# Shaping a minibinder for a hemerythrin domain protein

An isoleucine on one of the target's helices lay among leucine, phenylalanine and tyrosine side chains of the starting binder, within a largely helical site that mixed nonpolar and charged surface. The target was a hemerythrin domain-containing protein from Oxalobacteraceae, and the binder was a helical miniprotein of 94 residues. All structures and effects on binding described here were computed, and none was tested by experiment.

Target sequence: MDSITNYLGSAHSHCDDRFVEAENAVLDGLWDKGARFFQEFTAMVEQHFAMEEKILFPAIEAATGNASGPTEIMRNEHEQMRRIVAMLVETIAKRDKAAFLGQCETFNIMVQQHNIKEESILYPMADRILGARAGATISAMHHFEETARS

Starting binder: MAEKIIEVIADFFGNDEYFFRFLDFFVEQGGIDIKDIVPRYIENFKKYIEKLKKRAEKARRVNPRYAKKLEKALKPLEEALKALEEYEKELKKE

Co-folded model of the target and the binder:
Amino acid sequence: MDSITNYLGSAHSHCDDRFVEAENAVLDGLWDKGARFFQEFTAMVEQHFAMEEKILFPAIEAATGNASGPTEIMRNEHEQMRRIVAMLVETIAKRDKAAFLGQCETFNIMVQQHNIKEESILYPMADRILGARAGATISAMHHFEETARS
Amino acid sequence: MAEKIIEVIADFFGNDEYFFRFLDFFVEQGGIDIKDIVPRYIENFKKYIEKLKKRAEKARRVNPRYAKKLEKALKPLEEALKALEEYEKELKKE
Repeated sequence: MDSITNYLGSAHSHCDDRFVEAENAVLDGLWDKGARFFQEFTAMVEQHFAMEEKILFPAIEAATGNASGPTEIMRNEHEQMRRIVAMLVETIAKRDKAAFLGQCETFNIMVQQHNIKEESILYPMADRILGARAGATISAMHHFEETARS
Repeated sequence: MAEKIIEVIADFFGNDEYFFRFLDFFVEQGGIDIKDIVPRYIENFKKYIEKLKKRAEKARRVNPRYAKKLEKALKPLEEALKALEEYEKELKKE
């Protein structure tokens, strides 16, 4: 994993796959399977948000001298998505298919817009402005993931 | 240059103009090469469109109302992709 773009883009793919697995299980009426996949998704996405908020965004903010730009926008979008994830947790527990699927649509639009901005602009910007420090940032995020699993 | 990207994808992203205008500053100050950004955007739009089509196809078999909601999102994305591809052609002329 030689770049921030590749490292975190891969994480987005894994989160997306788990989300779709949960959505498909609910579409098929397989609520226990859907709940298990969704629980795995919520753990993965929260780890991803926290890793960015604690490691990546501070590195960008320090390098640019600006905490009120794109990283503040991304932090706000994380909070919005956390609120929708909490609603999805409630609706899947209630087995409310119509509410769950409606909220899935809302969430997926928001997360894909978020991810496209990160993968196309923010992550490549981070790789460039951090330069030689990008490797250290990746190592810190990798360590964060290892310790969070324990 | 980022203003063209904002215009092209506004139907998809809505009013996320602040974020793109901020990053446009970095492009103009030499931090990011727009010629590298636009192909990344095109690739990512194609991936999202492909994923959305697959989700809609699955949904169509078991929940036509949900499938219709997913399919409604495809048109603005495909329009944004075409506009990005046209913009990429213009960048190659420079």

Binder helix 2 initially covered target Pro70, Ile73 and Ile121, while helix 3 ran past target Ile116 and Ser120 toward Glu23. Each round introduced mutations into the parent sequence, meaning the best binder found up to that point.

## Round 1: Leu23Glu and Ala59Arg

With Leu23Glu and Ala59Arg, predicted binding was much weaker, and the parent sequence stayed. Leu23 in helix 2 had rested against target Ile121, and Ala59 in helix 3 had grazed target Leu27. Neither replacement held a steady contact, and the binder shifted position. Charged side chains probably suited these nonpolar neighbors poorly, though either mutation could have dominated.

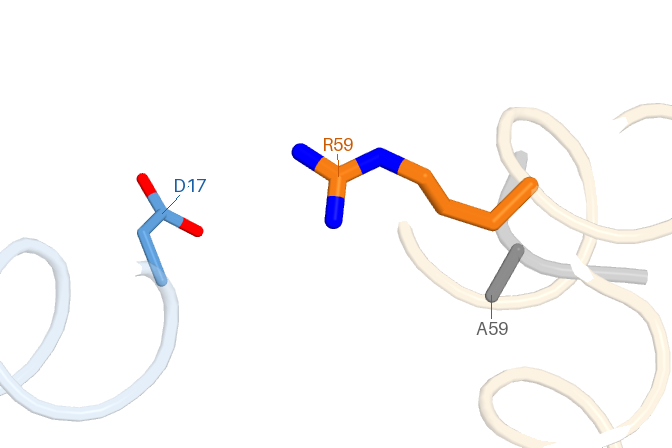
Ala59Arg near target Asp17, with the old binder overlaid on the new pose, the old side chain in gray, the new in orange and target residues in blue. The close-ups each come from a single predicted structure, whose polar contacts are dashed; some don't hold up in repeat predictions, and the text doesn't count them.

## Round 2: Phe26Ala and Ile32Leu

Phe26Ala with Ile32Leu outperformed the starting binder in silico and became the parent sequence. Phe26 in helix 2 had covered target Thr64 and Met125, whereas alanine only brushed Ile121 and Met125. In the following loop, Leu32 extended the isoleucine's contact with Met125 to target Ile121 and Pro124. Binder Phe19 also reached Ile121. Removing the ring may have let neighboring side chains settle more closely onto this nonpolar patch.

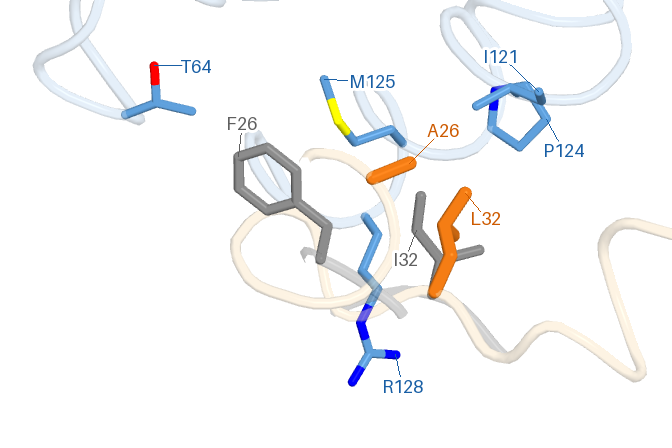
Ile32Leu and Phe26Ala with target Thr64, Ile121, Pro124, Met125 and Arg128.

## Round 3: Phe13Tyr and Val62Ser

Phe13Tyr and Val62Ser left predicted binding about the same and were not adopted. In helix 1, tyrosine kept the phenylalanine's contact with target Gln113 but lost Lys117. In helix 3, serine only skimmed target Leu27, where valine had rested. Binder Ala59 moved against that leucine, perhaps compensating.

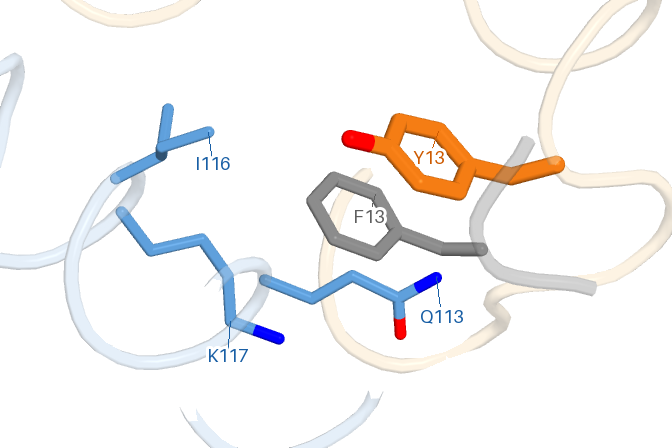
Phe13Tyr with target Gln113, Ile116 and Lys117.

## Round 4: Phe12Trp and Tyr41Asn

The calculation was essentially indifferent to Phe12Trp with Tyr41Asn, so the parent sequence remained. Phe12 in helix 1 had hardly reached target Gln113, while the larger tryptophan spread over Gln112, Gln113 and Ile116, with a backbone hydrogen bond to Gln113. In helix 3, Asn41 retained target Ser120 but gave up the tyrosine's contact with Ile116. The gain and loss may have cancelled.

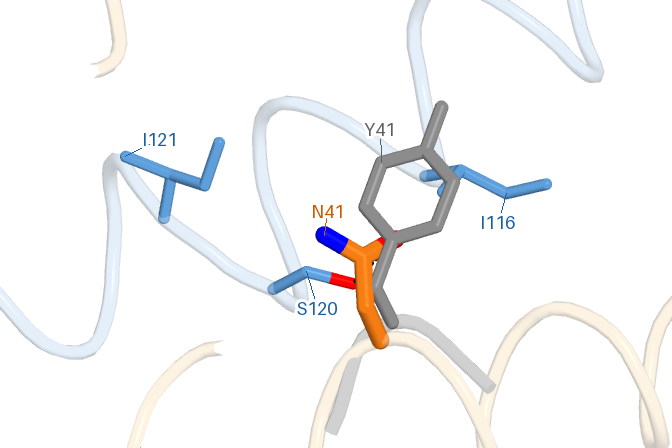
Tyr41Asn with target Ile116, Ser120 and Ile121.

## Round 5: Phe12Leu and Phe25Ile

Phe12Leu and Phe25Ile were neutral in silico and were set aside. Leu12 was as peripheral to target Gln113 as the phenylalanine had been. Phe25 in helix 2 had spanned target Thr64, Asn66, Pro70 and Met125, whereas isoleucine met just Gly69 and Pro70. The ring's wider reach apparently added little.

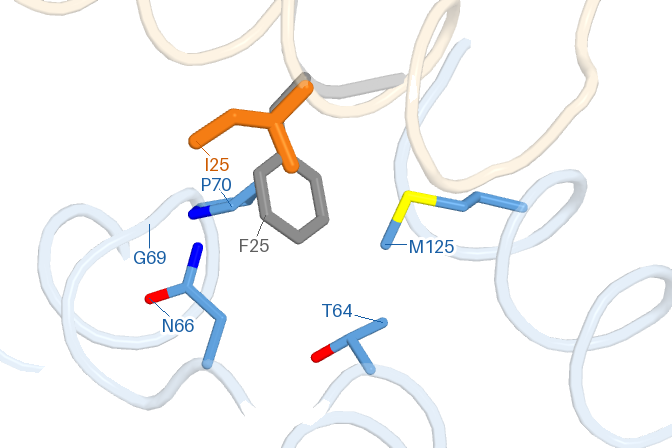
Phe25Ile with target Thr64, Asn66, Gly69, Pro70 and Met125.

## Round 6: Leu23Phe and Arg40His

Leu23Phe together with Arg40His was predicted to destabilize the complex and was dropped. Leu23 now lay only lightly against target Ile121, but phenylalanine made no steady contact at all, and binder Phe19 lost Ile121 too. His40 in helix 3 preserved the arginine's contacts with target Ser120 and Pro124. A ring at position 23 may have disturbed the local packing, although the histidine could also have contributed.

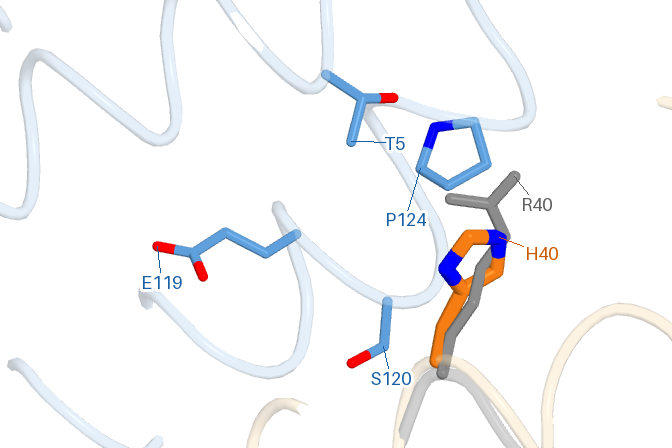
Arg40His with target Thr5, Glu119, Ser120 and Pro124.

## Round 7: Gly31Tyr and Arg55Ser

The pairing of Gly31Tyr and Arg55Ser was disfavored by the calculation and discarded. Tyr31 kept the loop's backbone hydrogen bond to target Arg128 and added contacts with Thr64, Met125 and Ile129. Arg55 in helix 3 had lain against target Val20, formed a salt bridge with Glu23 and hydrogen-bonded to Asn108. Serine was short and uncharged, and scarcely reached Glu23. That loss plausibly outweighed the added surface.

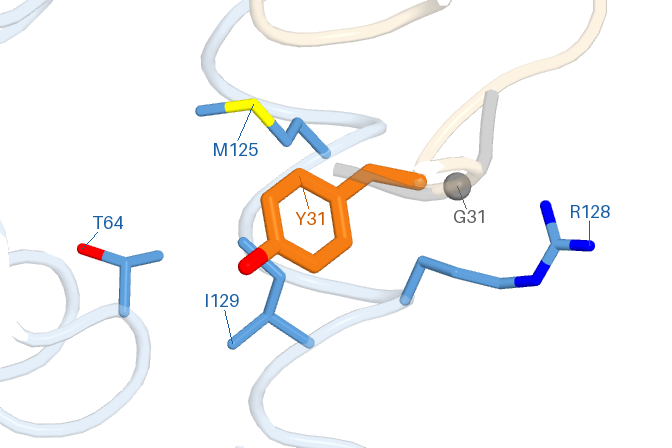
Gly31Tyr with target Thr64, Met125, Arg128 and Ile129.

## Round 8: Phe13Tyr and Phe25Asn

Combining Phe13Tyr with Phe25Asn made no appreciable difference to predicted binding, and neither was retained. Tyr13 again met target Gln113 without Lys117, and Asn25 kept only target Pro70 among the ring's former partners. Together with round 5, this suggested that position 25 needed neither an aromatic nor even a nonpolar side chain.

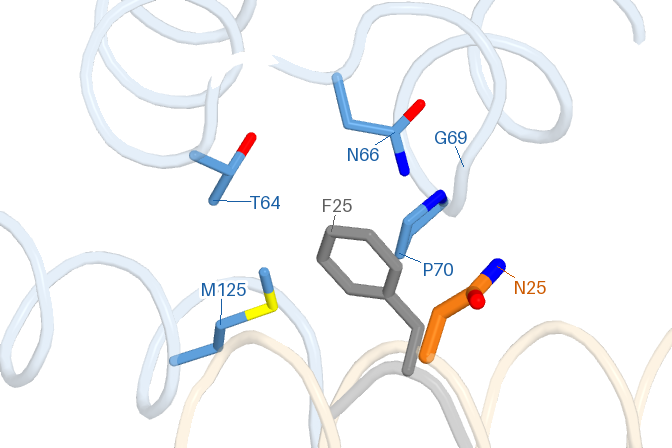
Phe25Asn with target Thr64, Asn66, Gly69, Pro70 and Met125.

## Round 9: Leu23Tyr and Arg55Lys

Leu23Tyr with Arg55Lys underperformed in silico, leaving the parent sequence in place. Tyr23 gave up the leucine's light contact with target Ile121. Lys55 maintained the salt bridge to target Glu23 but lost Val20 and Asn108, while binder Tyr66 lost its packing against Glu23 and its hydrogen bond to the target Leu101 backbone. Lysine supplied the charge but lacked arginine's broad guanidinium group, which may have mattered alongside the change at position 23.

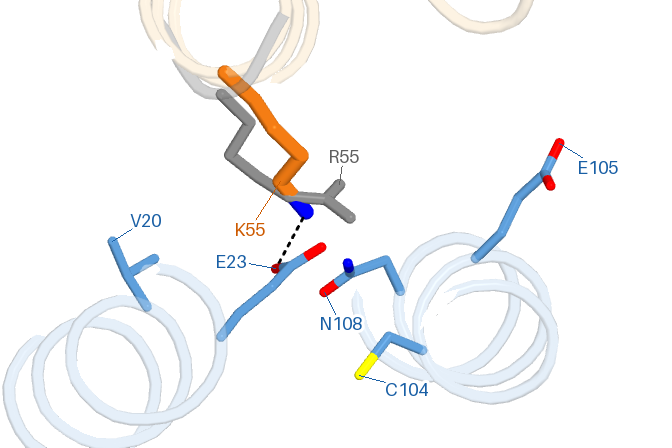
Arg55Lys with target Val20, Glu23, Cys104, Glu105 and Asn108.

## Round 10: Gly30Tyr and Asn44Gln

Gly30Tyr and Asn44Gln were together expected to hurt binding and were rejected. Where the loop glycine had made only glancing contacts, tyrosine lay against target Thr64, Met125 and Ile129. However, binder Phe25 lost Thr64 and Asn66, and Gly31 lost its backbone hydrogen bond to target Arg128. In helix 3, Gln44 stayed against target Ile116 but moved the asparagine's hydrogen bond from Ser120 to Glu119. The new interactions may have displaced better ones.

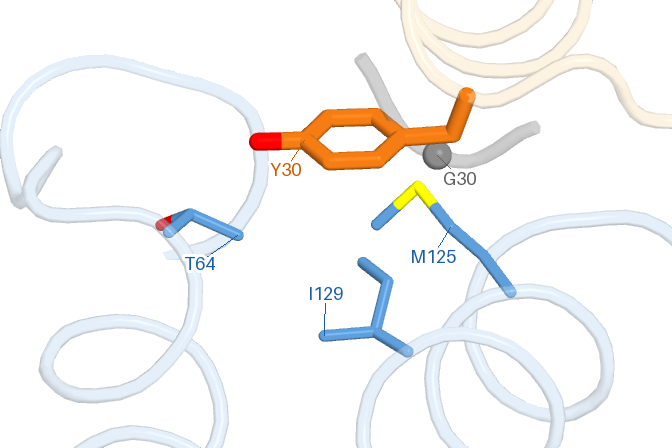
Gly30Tyr with target Thr64, Met125 and Ile129.

## Round 11: Asp11Lys and Phe22Leu

Predicted binding was stronger with Asp11Lys and Phe22Leu, and this design became the parent sequence. Position 11 in helix 1 had no steady target contact before or after. In helix 2, Leu22 kept target Pro70, Lys117, Ile121 and Leu122 while releasing Ile73 and Met74. Binder Tyr18 gained target Asn76 and Glu77, and Leu23 closed onto Ile121. The smaller side chain may have seated the helix better, although an indirect effect of the charge reversal could not be excluded.

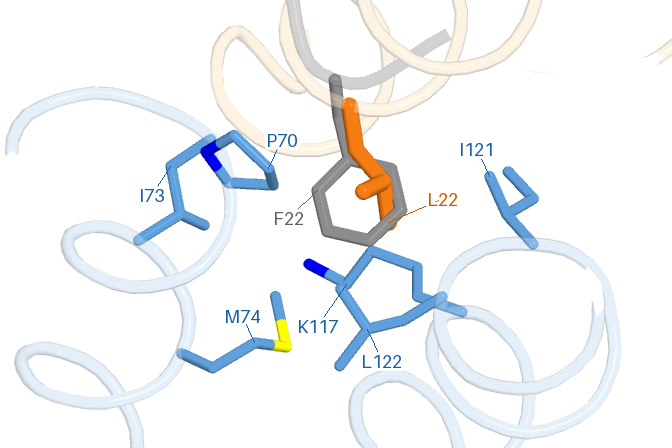
Phe22Leu with target Pro70, Ile73, Met74, Lys117, Ile121 and Leu122.

## Round 12: Val62Ser and Asn63Asp

Val62Ser with Asn63Asp performed on a par with the parent sequence in silico and was not kept. Ser62 preserved the valine's contact with target Leu27, joined by binder Ala59. In the adjacent loop, Asp63 turned the asparagine's faint contact with target Lys97 into a salt bridge. Exposed ion pairs compete with water, which might explain the lack of net benefit.

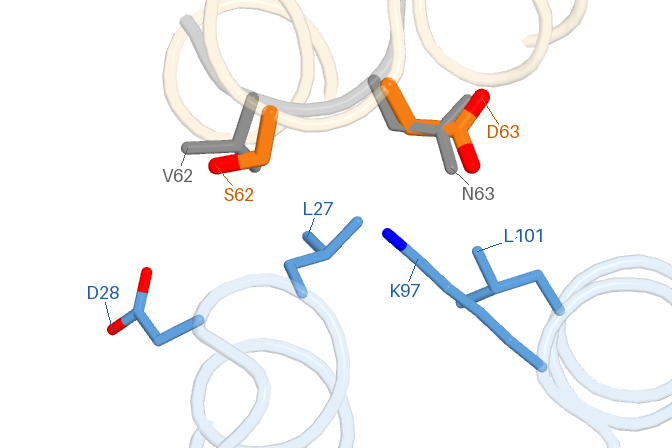
Val62Ser and Asn63Asp with target Leu27, Asp28, Lys97 and Leu101.

## Round 13: Leu23Met and Arg40Glu

The calculation disfavored Leu23Met with Arg40Glu, and the parent sequence stood. Methionine only grazed target Ile121, where leucine had been well seated. Glu40 retained target Ser120 but lost the arginine's contact with Pro124. Looser packing at either position could have been responsible, as could a new negative charge near target Glu119.

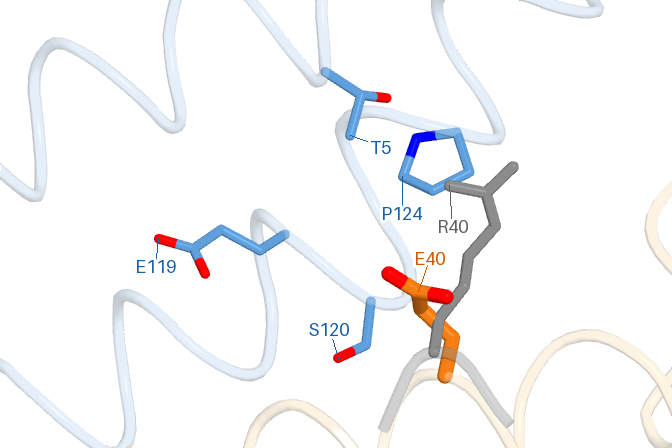
Arg40Glu with target Thr5, Glu119, Ser120 and Pro124.

## Round 14: Ile37Val and Arg55Lys

Ile37Val and Arg55Lys gave weaker predicted binding and were not carried forward. Shortening Ile37 in helix 3 loosened its contact with target Ile121. This time Lys55 held both the salt bridge to target Glu23 and the hydrogen bond to Asn108, but it lost Val20. Binder Tyr66 again lost its Glu23 packing and its bond to the Leu101 backbone. That bond disappeared with every replacement of Arg55, hinting that arginine helped organize its neighbors.

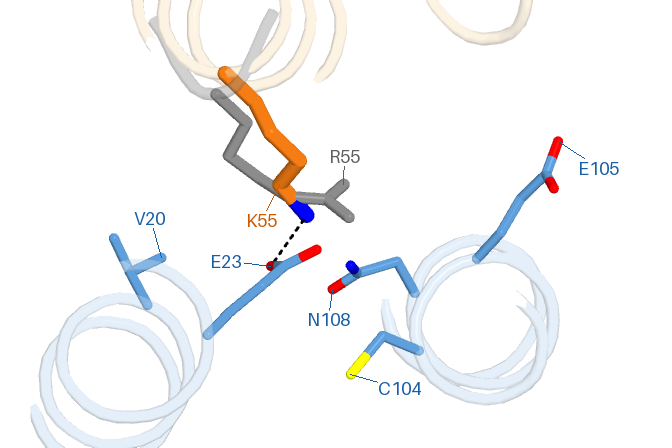
Arg55Lys with target Val20, Glu23, Cys104, Glu105 and Asn108.

## Round 15: Phe13Val and Leu23Pro

A design carrying Phe13Val and Leu23Pro underperformed in silico and was abandoned. Val13 met target Gln113 more closely than phenylalanine had, and Pro23 still touched target Ile121. Yet binder Tyr18 lost target Asn76 and Glu77, and Phe19 lost Ile121. Proline cannot donate a backbone hydrogen bond, so it may have distorted helix 2.

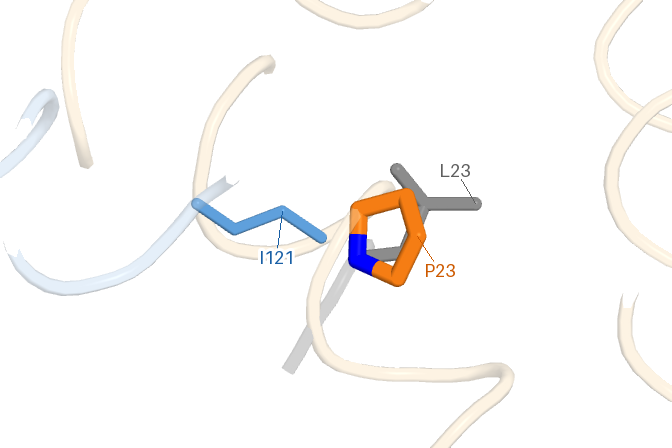
Leu23Pro with target Ile121.

## Round 16: Phe45Trp and Leu70Ser

Phe45Trp with Leu70Ser was predicted to destabilize the complex, so both were dropped. In helix 3, tryptophan firmed up the phenylalanine's marginal contact with target Ile116, while Ser70 in helix 4 lost the leucine's slight touch on target Glu105. These small changes did not explain the result. Binder Leu22, Arg55 and Tyr66 each lost some packing, possibly because the binder's own helices had shifted.

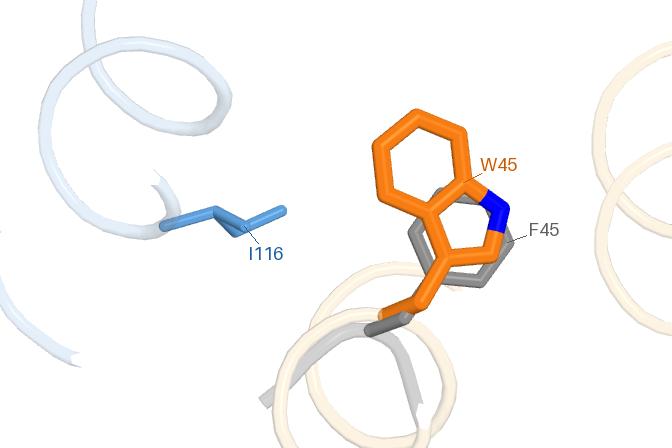
Phe45Trp with target Ile116.

## Round 17: Leu22Tyr and Ala59Asn

Leu22Tyr with Ala59Asn was strongly disfavored by the calculation and was not adopted. Tyr22 kept the leucine's partners, added target Ile73 and Met74, and hydrogen-bonded to the Lys117 backbone. Asn59 pressed against target Leu27, which alanine had only brushed. Meanwhile, binder Tyr18 lost target Asn76 and Glu77, and Arg21 lost Ile73. Crowding or burial of polar groups at either position may have cost more than the added contacts returned.

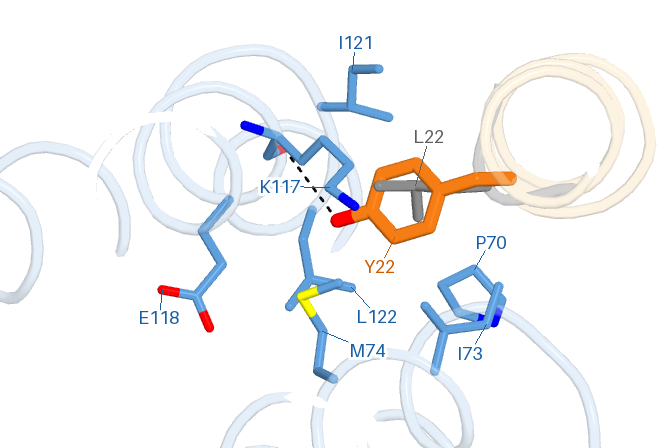
Leu22Tyr with target Pro70, Ile73, Met74, Lys117, Glu118, Ile121 and Leu122.

## The resulting binder

The best design came from round 11 and carried Asp11Lys, Phe22Leu, Phe26Ala and Ile32Leu. It outperformed the starting binder in silico, and its interface was predicted with confidence.

Final binder: MAEKIIEVIAKFFGNDEYFFRLLDFAVEQGGLDIKDIVPRYIENFKKYIEKLKKRAEKARRVNPRYAKKLEKALKPLEEALKALEEYEKELKKE

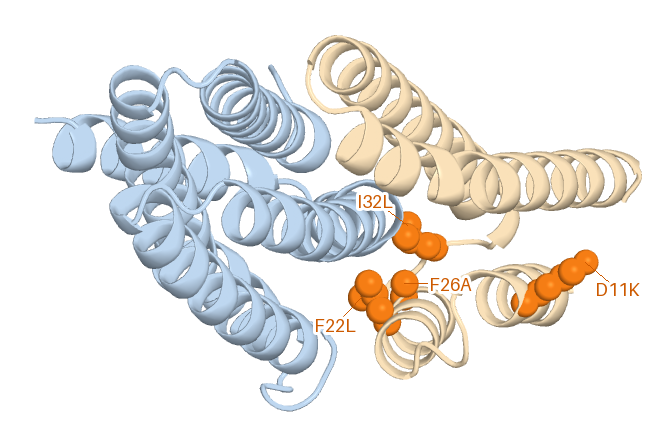
The whole final complex, with the target in pale blue, the binder in pale orange and side chains that differ from the start as orange spheres.

## What the predictions favored at this target

Because mutations came in pairs, preferences at single positions remained inferences. The predictions favored a close nonpolar fit around target Ile121, supplied by binder Phe19, Leu22, Leu23 and Ile37, with Leu32 over target Pro124 and Met125 and a small alanine at binder position 26. Every design that replaced Leu23 fared worse, whether the substitute was charged, aromatic, flexible or proline.

The polar surface appeared to need precise partners. The calculation favored keeping binder Arg55 against target Glu23 and Asn108, with Tyr66 alongside, as well as Arg40 over target Ser120 and Pro124 and Asn44 bonded to Ser120. Binder positions 12, 13, 25, 41 and 62 tolerated the substitutions seen in the neutral rounds.

The changes to avoid, by these predictions, included lysine or serine at binder position 55, tyrosine in place of Gly30 or Leu22, and larger polar residues at Ala59, which appeared in both of the steepest declines. Extra bulk and extra contacts repeatedly failed to help, whereas both favored pairs included replacing a phenylalanine with something smaller.